Target, the UPF0235 protein FJM51_12160 from Paracoccaceae: MARQPPAPTAPRPWKEVPGGVELAVRLTPRGGRAAIDGLAEAGGQPVLRVRVSAPPVEGAANAALIACLSDLLGLPRSAITLLAGERARVKRLRLLAPGIAERLEAIAAGL

Starting binder, a nanobody: EVQLVESGGGVVQPGGSLRLSCVASRIIVSRRSMAWYRQTPGNQRDWLATIAKNGRTFYADSVKGRFTVSRDNAKNTVYLQMNSLRPEDTALYYCRDLILGYWGQGTLVTVSS

In silico complex, binder last:
């Protein structure tokens, strides 16, 4: 599918890596329905804002985030690895799947 | 409360076509990214197609060229036109508001001889 010359692209909270992407997320626990809240910056770096219903207990919120991304992107949970930020609100995850950058772009285009 | 109602599923022969509809309430589909997913028993829901609020469309490789997502803003409805259907397309089909994460209840598509 041919593309027009691109307008300047906003910085993305992911970067491509072999086999997938690394994604930066700012997680909000106790947020009701799991959802994407938008794009933001943390320390000058782009992040995807995600909220989950799980309480702010470390293991529960992280598990809920992985489940949310698994469901949103159509990935098995085993394809999603928490790389950093286990106890922090800003987390970095690796997502390994064919075409994952395109799926994330589809989400970002609606933000 | 946001509601998404899918319809248009049914039984069709291989090579056939169906058009699914997703009627939304309490959100405006033209101001949201709306997406279609499908699910077979024992598997996760697979993303199929998205129509972004700016009108751009995106497709999974497995359906590119066969499925088309569109919307009718006056009817607050998102469509999935499915052509050249295969038995592997048999699934429960869902529409979704990608920002707030709302799902519909699904509409069943069965492709069989």
């Amino acid at each position: 599918m041919a593309r027009q010359p691109p307008a300047p692209t906003a910085p993305r909270p992911w970067k491509e890596v072999p086999g997938g992407v690394e994604l930066a997320v700012r997680l909000t626990p106790r947020g009701g329905r799991a959802a994407i809240d938008g794009l933001a910056e943390a320390g000058g770096q782009p992040v995807l804002r995600v909220r989950v219903s799980a309480p702010p207990v470390e293991g529960a919120a992280n598990a809920a985030l992985i489940a949310c991304l698994s469901d949103l992107l159509g990935l098995p949970r085993s394809a999603i690895t928490l790389l950093a930020g286990e106890r922090a609100r800003v987390k970095r995850l690796r997502l390994l799947a064919p075409g994952i950058a395109e799926r994330l772009e589809a989400i970002a285009a609606g933000l | 409360e946001v509601q998404l109602v899918e319809s248009g599923g049914g039984v069709v022969q291989p090579g056939g076509s169906l058009r699914l509809s997703c009627v939304a309430s309490r959100i405006i589909v033209s101001r949201r990214s709306m997406a279609w997913y499908r699910q077979t028993p024992g598997n996760q829901r697979d993303w199929l197609a998205t129509i972004a609020k700016n009108g751009r469309t995106f497709y999974a490789d497995s359906v590119k060229g066969r499925f088309t997502v569109s919307r009718d803003n006056a009817k607050n409805t998102v469509y999935l036109q499915m052509n050249s259907l295969r038995p592997e397309d048999t699934a429960l089909y869902y529409c979704r508001d990608l920002i707030l994460g709302y799902w519909g209840q699904g509409t069943l598509v069965t492709v069989s001889s």

The site comprised two target helices, one bearing Asp71 and Leu72 and the other running through Glu102 to Gly110, with nearby loop residues including Arg33 and the terminal Leu111. The nanobody's CDR1 and CDR2 faced the C-terminal helix, its framework touched both helices, and CDR3 reached target Arg33, Asp71, Leu72, Ile107 and Leu111.

Numbering is sequential along each chain and follows no antibody scheme. All structures and changes in binding were computed, and none was checked by experiment.

## Design 1: I99L

I99L in CDR3 was predicted to weaken binding and was not kept. Binder Ile99 had rested against target Leu111. The variant could not be placed reliably, so the cost of moving the side chain's branch point went unexplained.

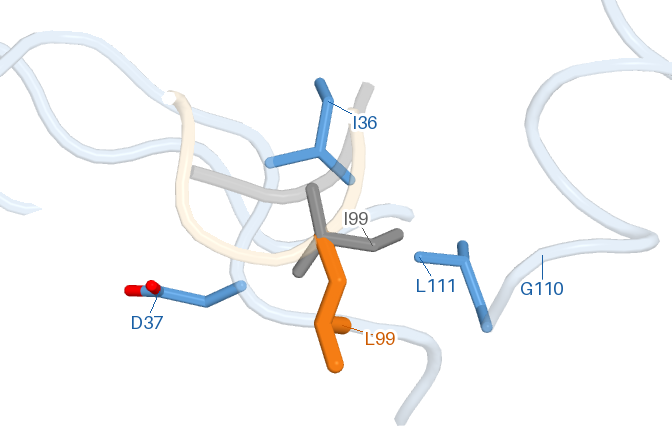
I99L near target Ile36, Asp37, Gly110 and Leu111, with the old side chain gray, the new one orange and target residues blue. These views use one predicted model apiece and draw its polar contacts as dashes; the description keeps to bonds found in a majority of the models.

## Design 2: G101F

Predicted binding improved with G101F in CDR3, which became the baseline. Glycine had offered only a backbone hydrogen bond to target Arg33. Phenylalanine instead lay against target Ala34, Ala35, Ile36, Cys68 and Leu72, while binder Tyr102 gained a hydrogen bond to Arg33. Covering this nonpolar patch between strand and helix probably drove the gain.

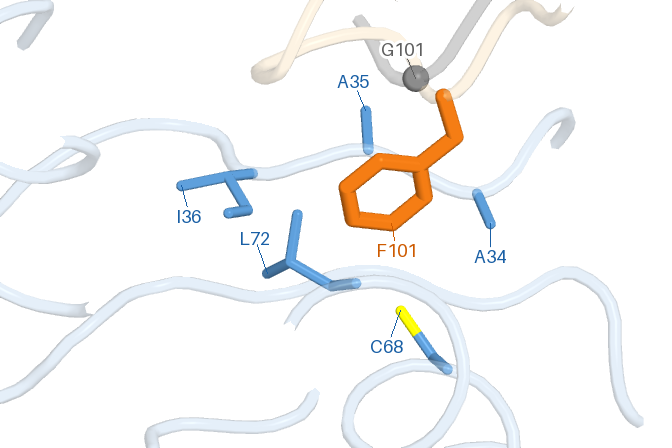
G101F with target Ala34, Ala35, Ile36, Cys68 and Leu72.

## Design 3: N54L

N54L in CDR2 left predicted binding essentially unchanged, and the baseline stood. Asparagine had only grazed target Ala109, and leucine found no lasting partner, so the added hydrophobic surface apparently went unused. Binder Gln44 also stopped packing against target Leu75.

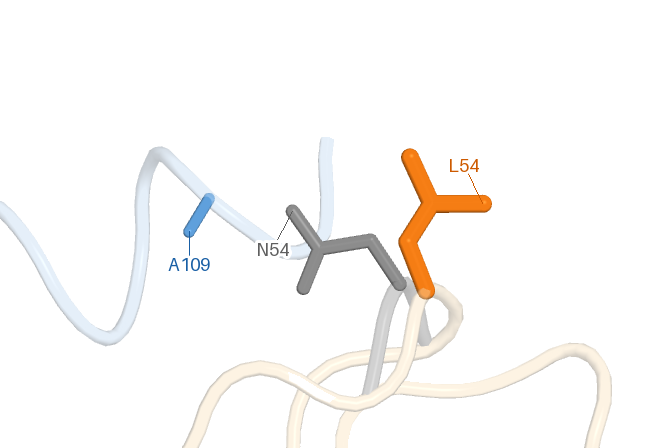
N54L beside target Ala109.

## Design 4: S33K

The CDR1 variant S33K was predicted to bind far worse and was dropped. Serine had hydrogen-bonded to the backbone of target Gly110. No dependable model of the lysine complex emerged, but a long, charged side chain may fit poorly so near the helix end.

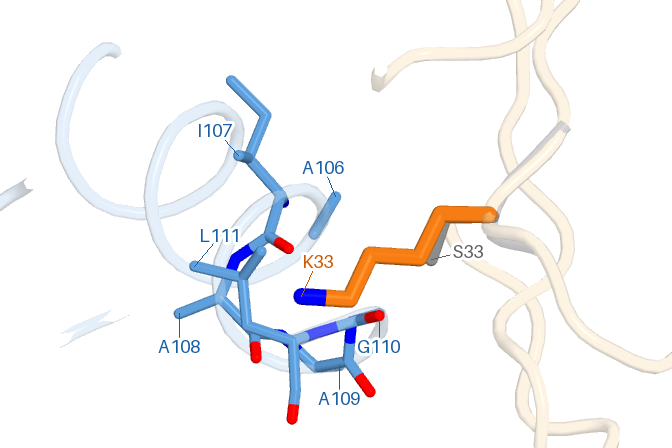
S33K laid onto the earlier design's pose, with target Ala106 through Leu111.

## Design 5: R96F

R96F in CDR3 sharply reduced predicted binding and was discarded. Arginine had formed a salt bridge with target Asp71, hydrogen-bonded to its backbone and leaned on target Leu72. The variant's placement was uncertain, but phenylalanine can supply neither polar interaction, a likely reason for the loss.

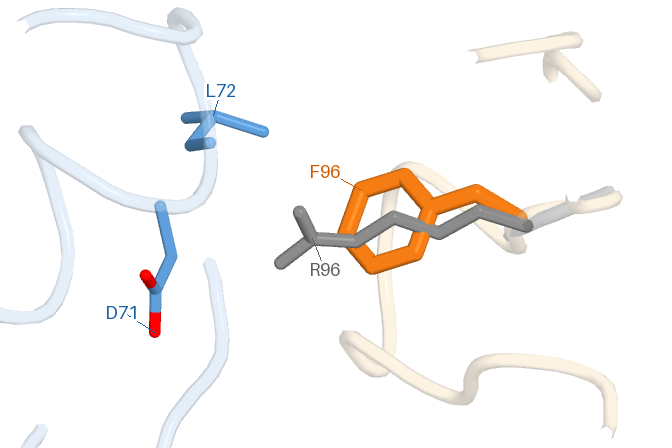
R96F with target Asp71 and Leu72.

## Design 6: I99L

Repeated with Phe101 present, I99L was predicted to strengthen binding and joined the baseline. Both isomers made a backbone-to-backbone hydrogen bond with target Ile36 and packed against Ile36 and Leu111, while binder Tyr102 lost its hold on target Arg33. These contacts did not explain the gain. The contrast with design 1 suggested that the surrounding loop influenced which isomer suited this position.

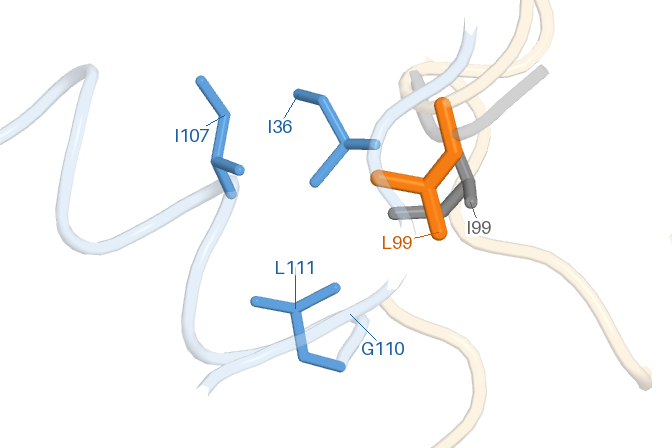
I99L with target Ile36, Ile107, Gly110 and Leu111.

## Design 7: F58W

Predicted binding was reduced by F58W in CDR2, so phenylalanine stayed. It had covered target Glu105, Ala106 and Ala109, whereas tryptophan kept only the alanines. The salt bridge from binder Lys64 to target Glu102 also disappeared, perhaps because the larger ring shifted the nanobody against the helix.

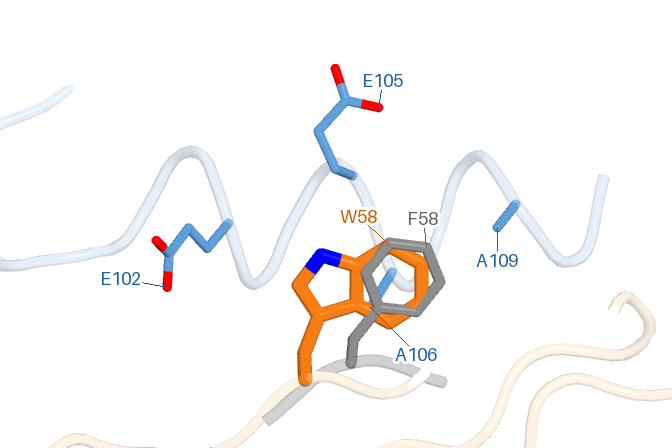
F58W with target Glu102, Glu105, Ala106 and Ala109.

## Design 8: A52L+Y59R+L98F

A52L+Y59R+L98F was predicted to bind worse and was set aside. In CDR2, Ala52 had contacted target Ala109 and Tyr59 had skimmed target Glu102, while Leu98 in CDR3 had met target Ile107. Crowding was possible, but with no trustworthy model of the complex and no separate tests, no one substitution could be blamed.

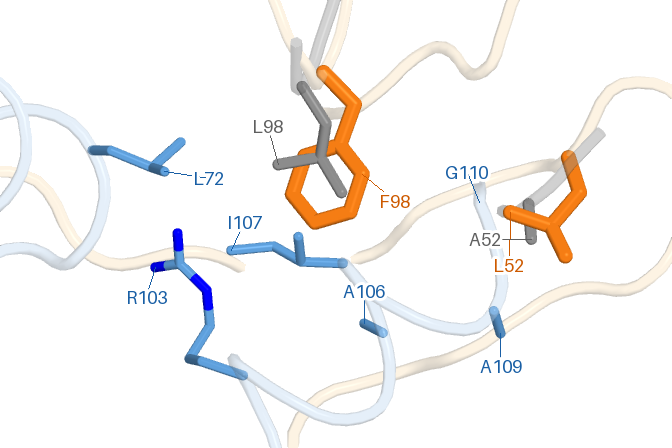
L98F and A52L with target Leu72, Arg103, Ala106, Ile107, Ala109 and Gly110.

## Design 9: F101L

F101L was predicted to bind better and became the baseline. Leucine kept target Ala35 and Ile36, gave up Ala34, Cys68 and Leu72, and restored the backbone hydrogen bond to target Arg33.

Binder Ser33 and Gln44 gained hydrogen bonds to the target backbone at Ala106 and Ser70, respectively, and binder Arg56 formed a salt bridge with target Glu105, although binder Leu98 and Leu99 lost packing. The smaller hydrophobe may have let the whole interface settle differently.

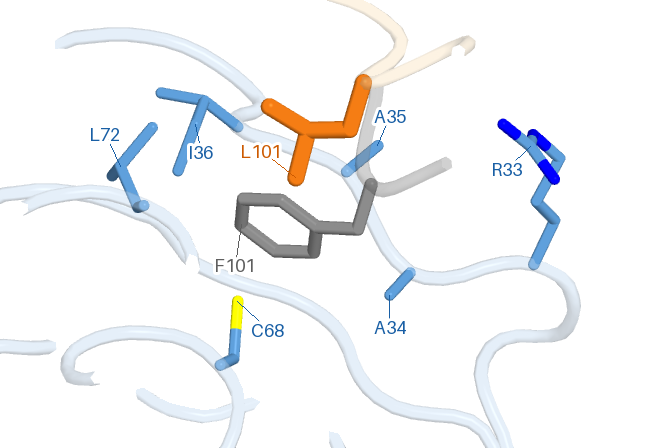
F101L with target Arg33 through Ile36, Cys68 and Leu72.

## Design 10: S33R+K53R+Y102V

Together, S33R+K53R+Y102V were predicted to weaken binding greatly and were not carried forward. At binder position 33, arginine exchanged serine's hydrogen bonds to the target backbone at Ala106 and Gly110 for one at Ile107, and lay against Ala108, Ala109 and Leu111. Binder Arg53 hydrogen-bonded to target Gly110, where lysine had packed.

Binder Val102 scarcely reached target Arg33, on which tyrosine had rested, and binder Leu101 lost its bond to that residue. Loosening CDR3 may have outweighed the new contacts, though the effects could not be separated.

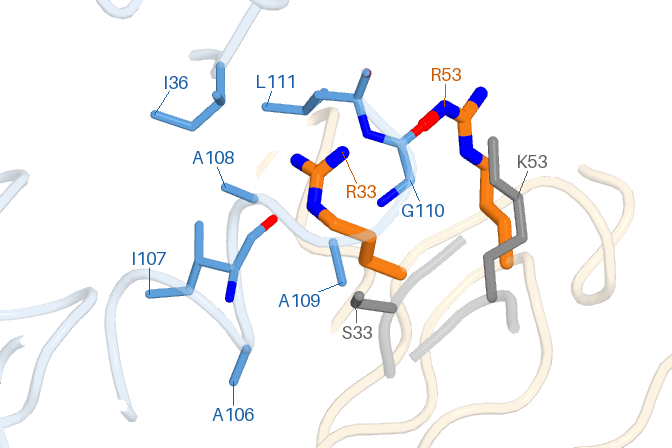
S33R and K53R with target Ile36 and Ala106 through Leu111.

## Design 11: K53R

With K53R alone, predicted binding was about the same, and lysine was retained. Its packing against target Gly110 gave way to glancing contacts with Ala109, Gly110 and Leu111. Tolerance of this charge-preserving CDR2 swap pointed toward S33R, Y102V or the combination as the problem in design 10.

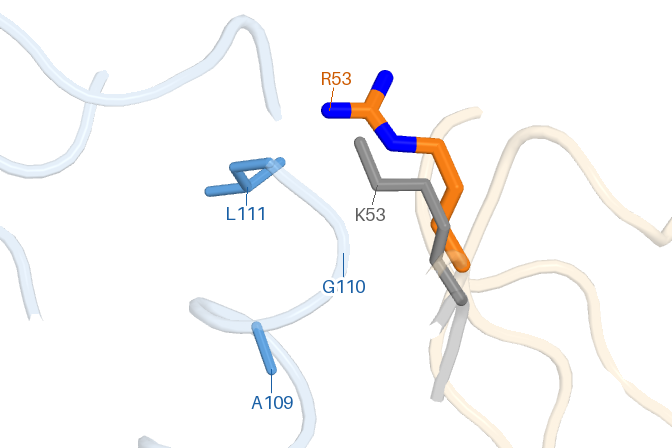
K53R with target Ala109, Gly110 and Leu111.

## Design 12: F58K+L101M

Predicted binding fell steeply with F58K+L101M, and the baseline held. Binder Phe58 had lain along target Glu102, Glu105 and Ala106, and binder Leu101 against target Ala35 and Ile36. Losing the ring from the helix face was a plausible cause, but the variant had no well-defined position and methionine's share was unknown.

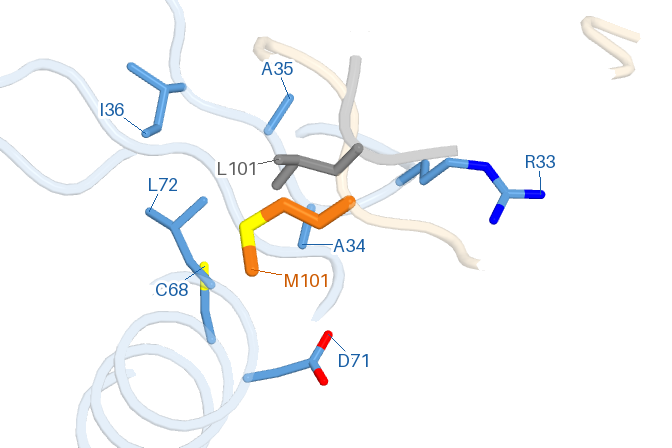
L101M with target Arg33 through Ile36, Cys68, Asp71 and Leu72.

## Design 13: L100M

L100M in CDR3 was predicted to weaken binding and was rejected. Leucine's backbone had hydrogen-bonded to target Arg33, whereas methionine packed against target Ala35. Binder Leu101 gained contact with target Ala34, but binder Ser33 lost its bond to target Ala106. The extra packing apparently did not repay the lost hydrogen bonds.

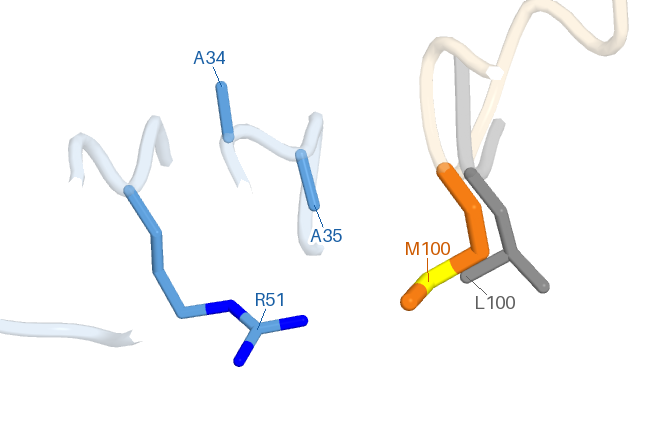
L100M with target Ala34, Ala35 and Arg51.

## Design 14: L100P

The L100P variant was predicted to bind much worse and was dropped. Proline lost the bond to target Arg33 and only brushed Ala34 and Ala35. Binder Ser33, Gln44 and Arg56 also lost polar contacts, despite new packing by Gln44 and Leu99. Proline's constrained backbone may have reshaped CDR3.

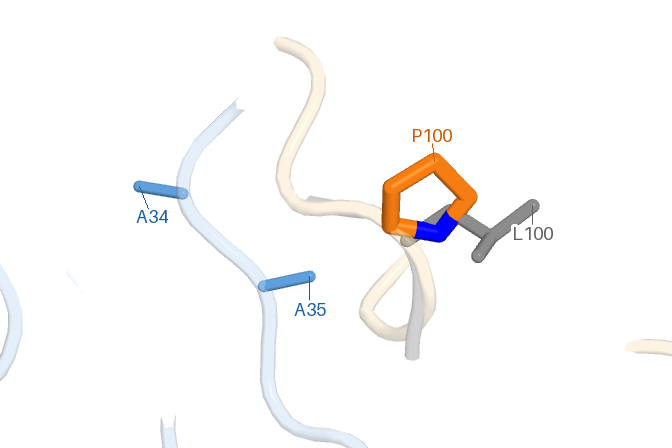
L100P with target Ala34 and Ala35.

## Design 15: L100F

L100F greatly reduced predicted binding, so leucine remained. The ring made only marginal contact with target Arg33, Ala34, Ala35 and Arg51, and binder positions 100 and 101 both lost their backbone bonds to Arg33. As with methionine and proline, the replacement seemed to disturb a loop arrangement that leucine supported.

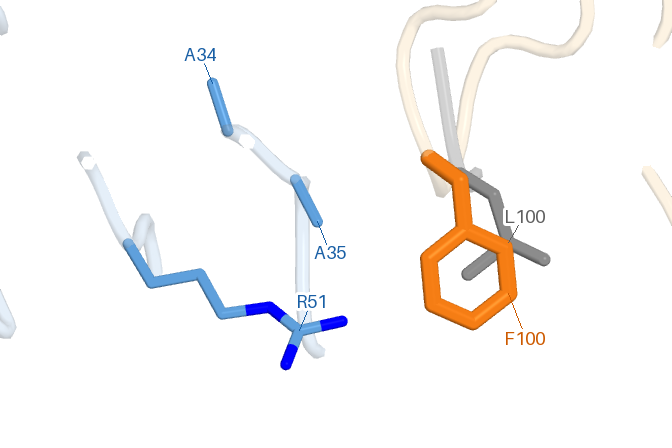
L100F with target Ala34, Ala35 and Arg51.

## Design 16: T57I

T57I in CDR2 was predicted to bind worse and was not adopted. Neither residue made sustained contact with the target, so the effect was presumably indirect. Binder Ser33 and Gln44 lost hydrogen bonds to the target backbone, and binder Asp61 came close to the like-charged target Glu102.

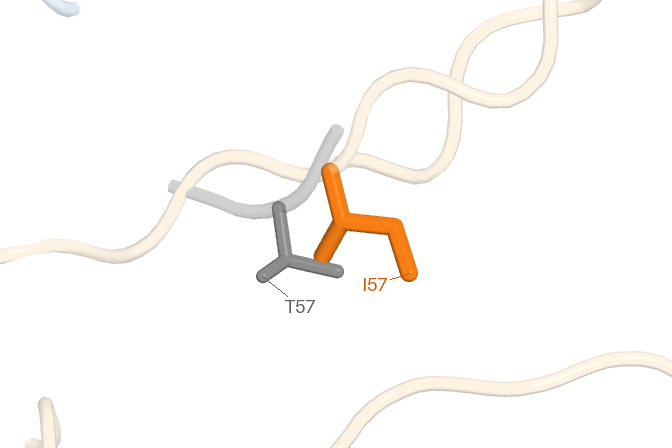
T57I, with no target residue near enough to be drawn.

## Design 17: R32T+L98I

R32T+L98I was predicted to strengthen binding greatly and became the baseline. In CDR3, Leu98 had only grazed target Ile36, Leu72 and Ile107, whereas isoleucine packed against Leu72 and Ile107, bridging the helices. In CDR1, Arg32 had brushed target Gly110, and threonine made no steady contact.

Binder Asn54 and Leu99 gained packing, while binder Ser33 lost its hydrogen bonds and Leu101 its contact with target Ile36. A snugger fit for the β-branched isoleucine was plausible, but removing the arginine could also have contributed.

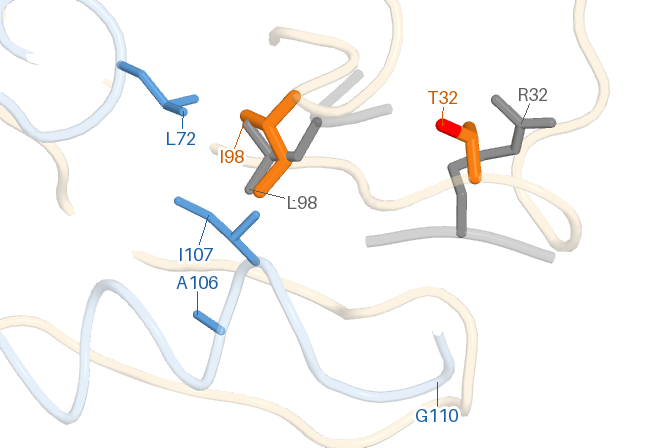
L98I and R32T with target Leu72, Ala106, Ile107 and Gly110.

## Design 18: A52I+K53R+L99I

Predicted binding improved with A52I+K53R+L99I, and all three were carried forward. Binder Ile52 lay against target Ala109 and Gly110, and binder Arg53 hydrogen-bonded to the backbone of target Gly110 and Leu111, where alanine and lysine had made only faint contacts. Binder Ile99 kept its backbone bond to target Ile36 and its packing against Leu111, but no longer packed against Ile36.

Binder Asp46 gained a salt bridge with target Arg103, while binder Arg56 lost its own and Asn54 lost packing. A closer grip on the helix end may have helped, though no single substitution could be credited.

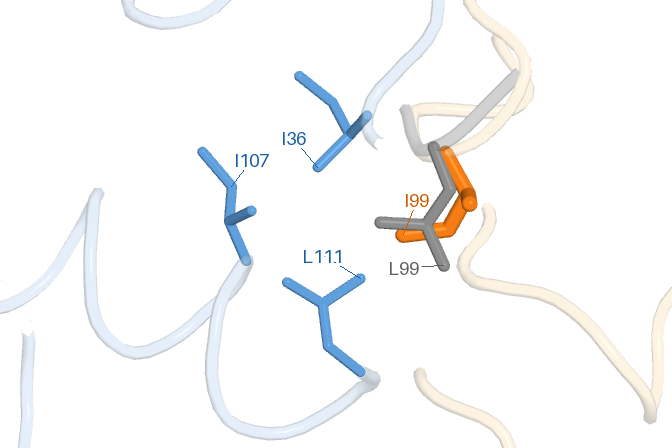
L99I with target Ile36, Ile107 and Leu111.

## Design 19: L101R

L101R was predicted to weaken binding severely and was discarded. Arginine kept the backbone bond to target Arg33 and contact with Ala34, reached Cys68 and formed a salt bridge with Asp71, but abandoned Ala35 and Ile36. Binder Ile98 lost target Leu72, and binder Tyr102 its hydrogen bond to target Arg33. The salt bridge apparently could not offset placing a charge on a nonpolar patch.

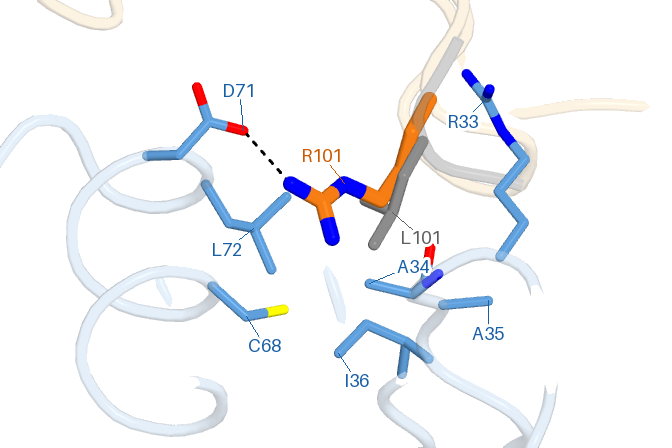
L101R with target Arg33 through Ile36, Cys68, Asp71 and Leu72.

## The resulting nanobody

Design 18 was the best overall, with a confidently modelled interface and far better predicted binding than the start. Its net substitutions were R32T+A52I+K53R+L98I+G101L, position 99 having returned to isoleucine.

Its sequence: EVQLVESGGGVVQPGGSLRLSCVASRIIVSRTSMAWYRQTPGNQRDWLATIIRNGRTFYADSVKGRFTVSRDNAKNTVYLQMNSLRPEDTALYYCRDIILLYWGQGTLVTVSS

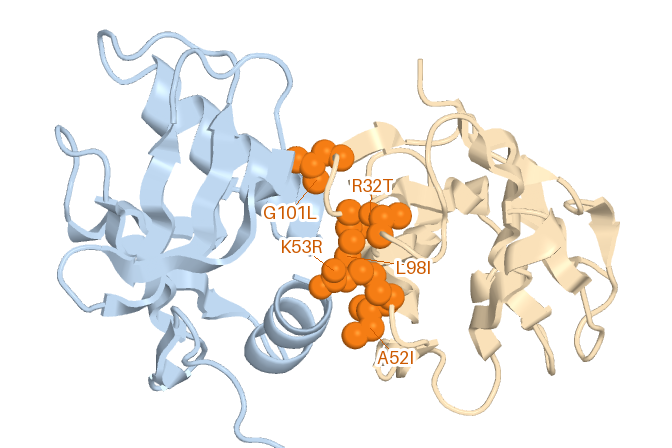
The whole final complex, with the target pale blue, the binder pale orange and side chains that differ from the start as orange spheres.

## What the predictions favored

In CDR3, the predictions favored medium-sized aliphatic side chains and backbone hydrogen bonds to target Arg33 and Ile36. At binder position 101, over target Ala34 to Ile36, leucine did better than phenylalanine, which did better than glycine. Position 100 preferred leucine, and position 99 took leucine or isoleucine depending on context. Binder Ile98 against target Leu72 came from a favorable pair of substitutions, and Tyr102 held target Arg33. Arginine was much preferred to phenylalanine at 96, although its salt bridge was not among the final contacts.

Along the target's C-terminal helix, the favored binder placed Phe58 over Ala106 and Ala109, with the jointly introduced Ile52 and Arg53 supplying nonpolar packing and hydrogen bonds at the helix end. Framework Tyr37, Gln44, Asp46, Trp47 and Lys64 also carried the interface but were never varied.

The predictions argued against arginine at binder position 101, tryptophan at 58, isoleucine at 57, and methionine, proline or phenylalanine at 100. Long basic residues at 33 and lysine at 58 also appeared only in much poorer designs, though only S33K was tested alone. A new contact was no guarantee of better predicted binding when existing packing or backbone hydrogen bonds were lost with it.